Shaping a small helical binder against a peroxiredoxin

A methionine sits on a helix of the target, within reach of several binder side chains at once. Around it lies a largely nonpolar patch of alanines, prolines and more methionines. The target is a glutathione-dependent peroxiredoxin from Roseobacteraceae, and its partner is a 79-residue minibinder. All structures and binding outcomes here are computed predictions, not laboratory measurements.

Target sequence: MAIEVGERLPEGTLLRRADGRNEEVPTRDLFANRRVVLFGVPGAFTGTCSTAHVPSYMRVMAPLAARGVDEVVCVSVNDPWVMQAWGESTGATMAGITLLADPSGDWVEALGQSFTYAPSGFYGRCRRFSALVEDGVVRIWHEELGAGVCEATAGEAMLAAMA

Starting binder sequence: GREEVLEALRRLSPERRIRYIRGAAMAILPDDPPEEKARALEEFRDMLETLSPEERERMKEMLERPPYVDPAFREAILQ

Folding the sequences together gives this model.
Amino acid sequence: MAIEVGERLPEGTLLRRADGRNEEVPTRDLFANRRVVLFGVPGAFTGTCSTAHVPSYMRVMAPLAARGVDEVVCVSVNDPWVMQAWGESTGATMAGITLLADPSGDWVEALGQSFTYAPSGFYGRCRRFSALVEDGVVRIWHEELGAGVCEATAGEAMLAAMA
Amino acid sequence: GREEVLEALRRLSPERRIRYIRGAAMAILPDDPPEEKARALEEFRDMLETLSPEERERMKEMLERPPYVDPAFREAILQ
């Protein structure tokens, strides 16, 4: 069932590489008492994700912070090693974006964002979306209308919606 | 706008300010339209004005390491 504005995000545990190990990141800790911009992507190292979606958020980190955003988080159904390497490759990590893995896809599925598209080798991947989340509650939710499109979920669109 | 972004940068910690300014430069890809690149470079020059001399030297050192940005951004901070 699709997430609606006003709903609380489902709880789960995401992963990241930290200090040479896989660190668990409970979503409760991620979202509690904070304003978080969250965006989901179909896969690290893929075209639109790397050339449009991630860069769009790198561009707007300062104005999002001006609007009280505590953290910008990217989630993908990948393992944490892949997410770390991708964050370094795009510059996202250096720009302050937190990249988190949902390797099982369980949290992405609980969000209603799981999809499969065999021609690209995507099985149980995350649809492209973006959200503003306050204390775990969705305040803004954007999805794309078409594959390979990054407009409604881009960082500039999120910034405009917060105005 | 432009002034809102600059004021926000001034309120950030030095670490976050440097990261966000560098991040904006890294967001510009080789295949981006020239007019978007020119706009980004103008914004980058404006953002550099929020840095202390020490912070500018640190930014310069960071831009000399991978991942590299478009050469125009490195040139802007050097001169």

That methionine is the target's M94. Each variant makes one substitution in the best design so far, and only improvements are carried forward.

The binder's Y20, on helix 2, rests against target M61 and A62. Does predicted binding go down with Y20W? Yes, it does. The variant has no reliable placement on the target, perhaps because tryptophan's double ring is too bulky here. Tyrosine stays.

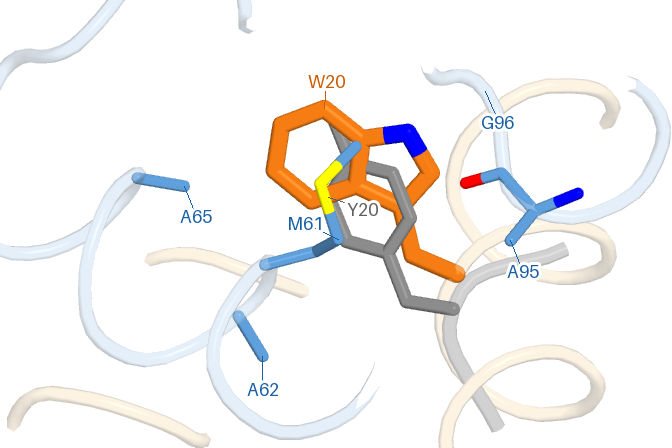
Y20W near target M61, A62, A65, A95 and G96, with the old side chain gray, the new one orange and target residues blue. Only one of the repeated predictions is pictured each time, with dashes for its possible hydrogen bonds; the text follows the consensus of the predictions, so the two can differ.

On the same helix, G23 only grazes target M58 and A95. How does binding shift, if at all, with G23A? The prediction hardly moves. Alanine's methyl group settles against both residues, so there seems to be room for it, but it brings no clear benefit and is not kept.

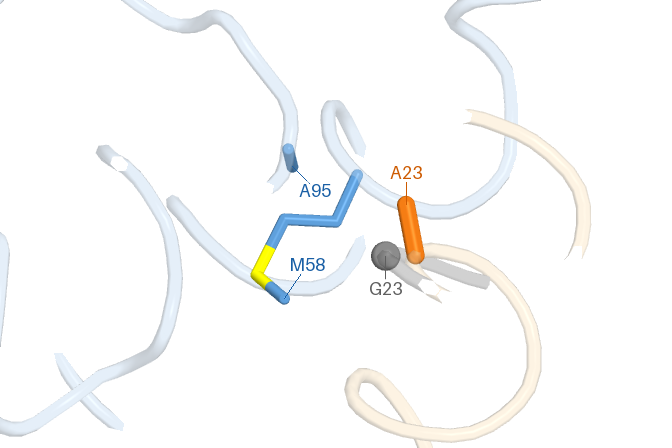
G23A with target M58 and A95.

S52 lies in a binder loop and makes no lasting contact with the target. What should we expect from S52T? Much weaker predicted binding, with no dependable bound arrangement. The interface contacts do not explain this result, and serine remains.

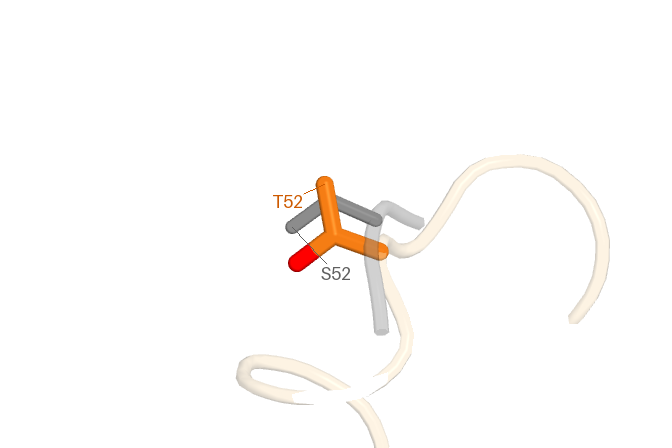
S52T, with no target residue close enough to be drawn.

L9, on binder helix 1, leans on target A62. Does L9F raise binding? It doesn't; predicted binding falls sharply, and the binder's position becomes uncertain. A rigid aromatic ring may not fit where leucine meets this small alanine.

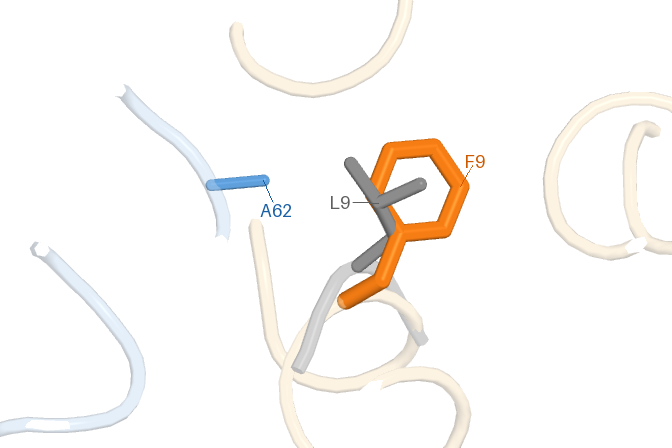
L9F beside target A62, with the variant laid onto the earlier design's pose.

The binder's loop residue P66 just brushes target M94. If we introduce P66A, should the binder improve? Yes, improvement is expected, and P66A is carried forward. Alanine itself still only brushes M94, but neighboring binder P67 leaves that methionine for target S89 and G91. Removing one of two consecutive prolines may let the loop settle more comfortably.

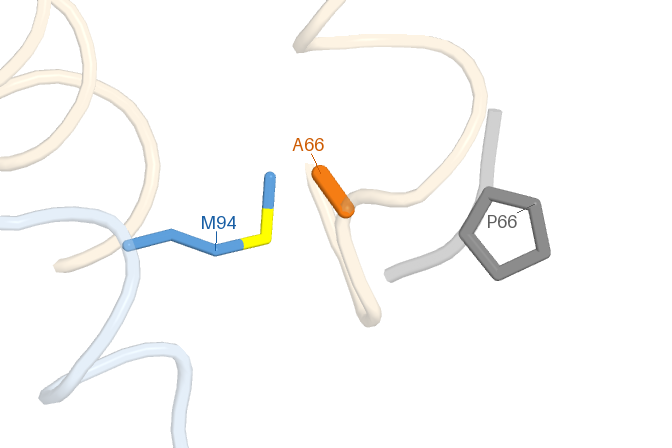
P66A beside target M94.

R22, on binder helix 2, lies against target M94. Does R22D favor or disfavor binding? It strongly disfavors it in the prediction, and no convincing complex forms. Aspartate lacks arginine's long hydrocarbon stem and probably puts a negative charge too near the nonpolar methionine.

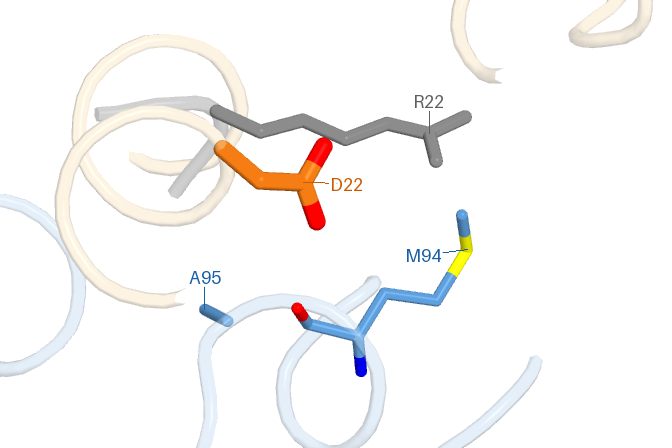
R22D near target M94 and A95, with the variant laid onto the earlier design's pose.

At the end of binder helix 2, A27 touches target P55, M58 and R59. Does binding drop after A27G? No, it is predicted to rise a great deal, making P66A/A27G the best design so far. The glycine backbone hydrogen bonds to target R59. Binder R19 and M62 gain packing against target M94, and binder L29 against target P55, while the salt bridge from binder E4 to target R67 is lost. Losing the methyl group likely lets the helix sit closer.

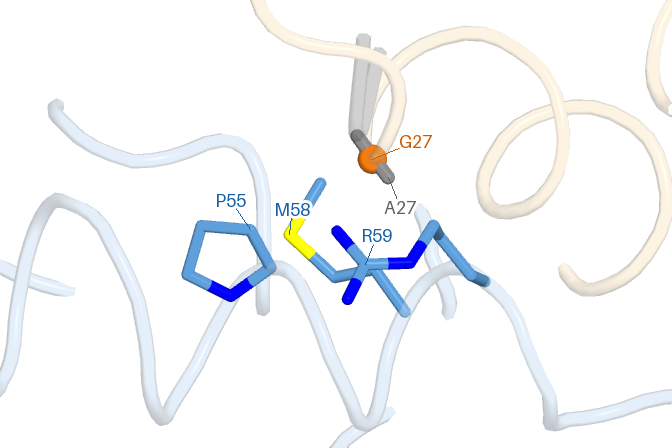
A27G with target P55, M58 and R59.

Binder G23 now skims target M58, R59 and A95. Which way, if any, does G23V move binding? Steeply downward, according to the prediction, leaving no trustworthy placement. Branched valine probably overfills a space that earlier accepted alanine.

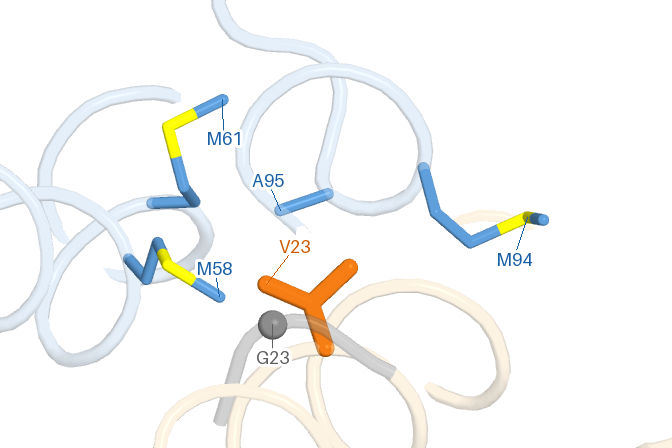
G23V among target M58, M61, M94 and A95.

V5, on binder helix 1, contacts target A62 and P63. What is the expected outcome of V5E? Probably diminished binding, so valine stays. Glutamate keeps the P63 contact, reaches target A66 and forms a salt bridge with target R67, but lets go of A62. Binder M47 now meets A62, and binder A24 gains a backbone hydrogen bond with target M58. These additions apparently do not repay the cost of putting a charge in valine's nonpolar seat.

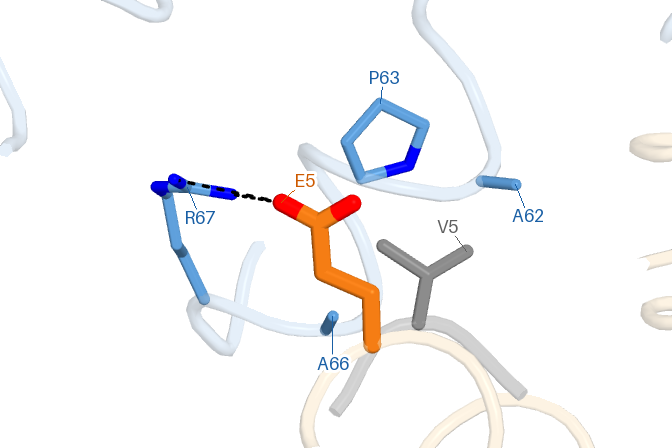
V5E with target A62, P63, A66 and R67.

In the P66A/A27G binder, Y20 lies across target M61, A62 and A65. Does Y20W raise binding in this setting? No, modelled binding is far weaker. Tryptophan keeps M61 and A65 and trades A62 for target L64 and V69. The binder's A24 and M47 make the same new contacts as with V5E, but its R19 loses packing against target M94, and its M26 against target A95. The larger ring may lever helix 2 away from that patch.

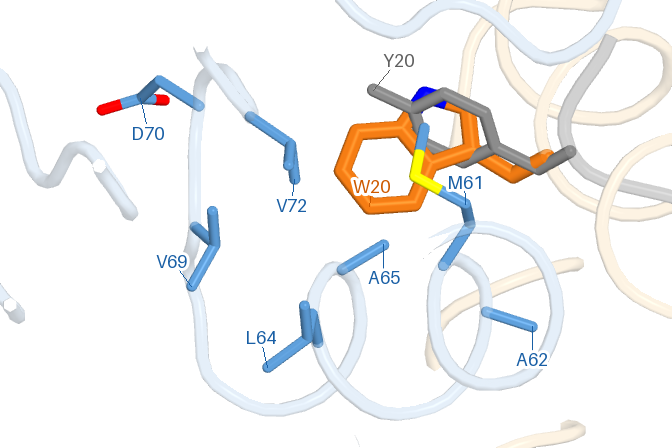
Y20W with target M61, A62, L64, A65, V69, D70 and V72.

Binder R22 at this point both rests on target M94 and hydrogen bonds to its backbone. Should we expect a better binder from R22L? Yes, predicted binding improves, and the substitution joins P66A/A27G. Leucine preserves the packing, while binder R19 picks up hydrogen bonds to the backbone of target T93 and M94. Together with the aspartate result, this suggests that position 22 mainly needs to supply nonpolar surface, and that R19 can handle the polar work.

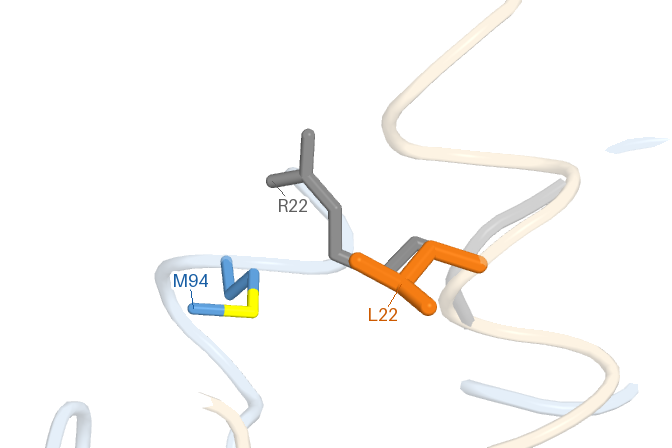
R22L against target M94.

With leucine next door, binder G23 still makes only glancing contact with target M58, R59 and A95. Does G23Q help or hinder binding? It is predicted to hinder it badly, and no clear bound position emerges. Glutamine is flexible, but apparently still too large for this gap.

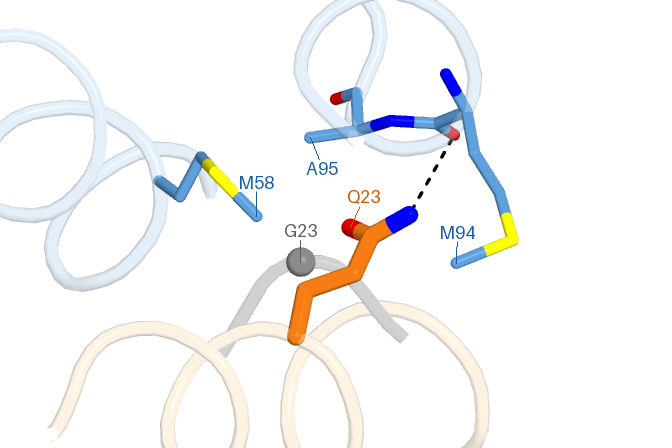
G23Q near target M58, M94 and A95.

G23W replaces that same lightly touching glycine with a broad aromatic side chain. Does binding go down? Yes, computed binding falls a long way, and the complex cannot be placed with confidence. As with valine and glutamine, crowding is the likely cause, and glycine stays.

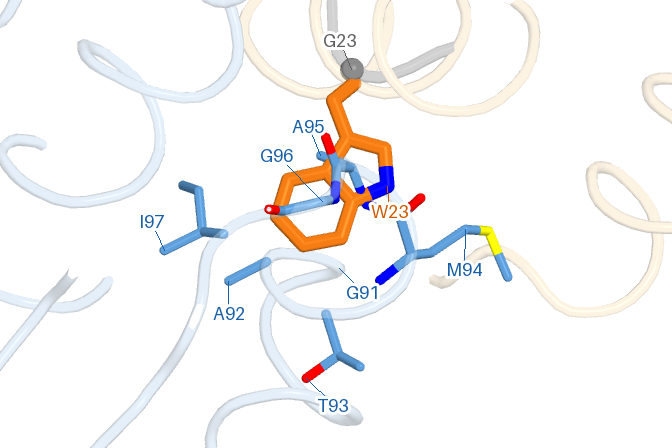
G23W near target G91, A92, T93, M94, A95, G96 and I97, with the variant laid onto the earlier design's pose.

Binder Y20 continues to cover target M61, A62 and A65. How does binding shift, if at all, with Y20N? It is predicted to stay about level, so tyrosine is retained. Asparagine holds on to M61 and A62, binder L12 takes up the A65 contact, and binder R16 hydrogen bonds to the backbone of target V69. These neighbors may make up for the missing ring.

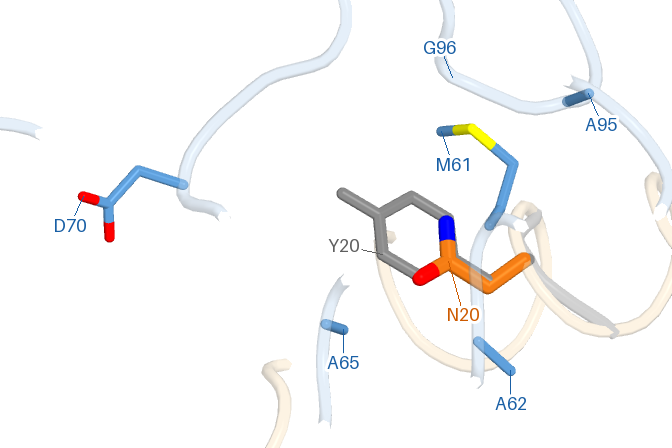
Y20N with target M61, A62, A65, D70, A95 and G96.

What is the expected outcome of Y20W now that R22L is present, with tyrosine on those same target residues? Probably weaker binding. Tryptophan touches M61 and A65 but loses A62, even as binder A8 reaches target A65 and binder M47 reaches target A62. It fares worse in every background tried, which points to a size or shape limit at this position.

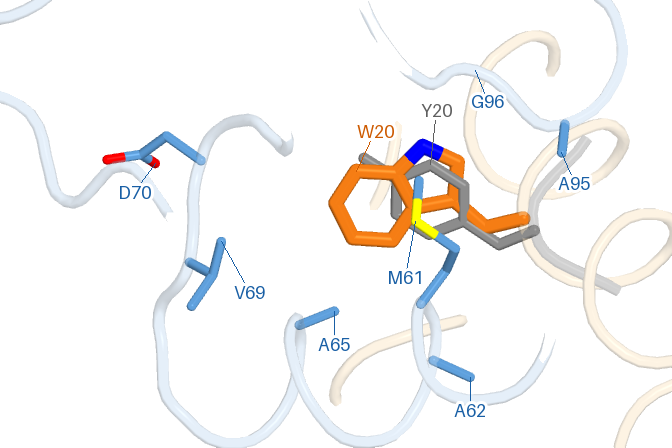
Y20W with target M61, A62, A65, V69, D70, A95 and G96.

The best design overall is R22L/A27G/P66A. It has a confidently modelled interface and is predicted to bind far better than the starting design.

Final binder sequence: GREEVLEALRRLSPERRIRYILGAAMGILPDDPPEEKARALEEFRDMLETLSPEERERMKEMLERAPYVDPAFREAILQ

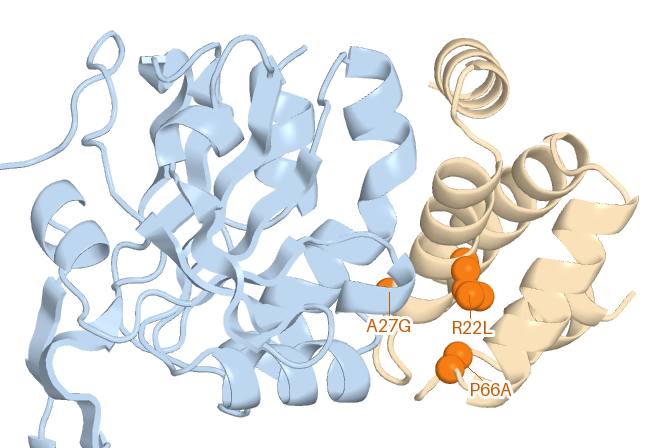
The whole final complex, with the target pale blue, the binder pale orange and the R22L/A27G/P66A substitutions as orange spheres.

The predictions favor a binder that lays helix 2 close against the target's methionines. Nonpolar side chains suit this patch: binder L22, M26 and M62 gather around target M94, and M26 also reaches target M58. Hydrogen bonds go mostly to the target's backbone, from binder R19 to T93 and M94, from binder R16 to D70, and from binder A24 to M58.

Where the helix comes closest, the predictions favor small binder residues: glycine at 27, and glycine or alanine at 23. Position 20 accepts tyrosine or asparagine. On helix 1, aliphatic V5 and L9 suit the surface around target A62, and in the loop alanine is preferred to proline at binder position 66.

They argue against anything larger than alanine at binder position 23, tryptophan at 20, phenylalanine at 9, acidic side chains at 5 or 22, and threonine at 52. Extra contacts alone do not ensure better predicted binding on this target, where a close, uncrowded fit appears to matter more.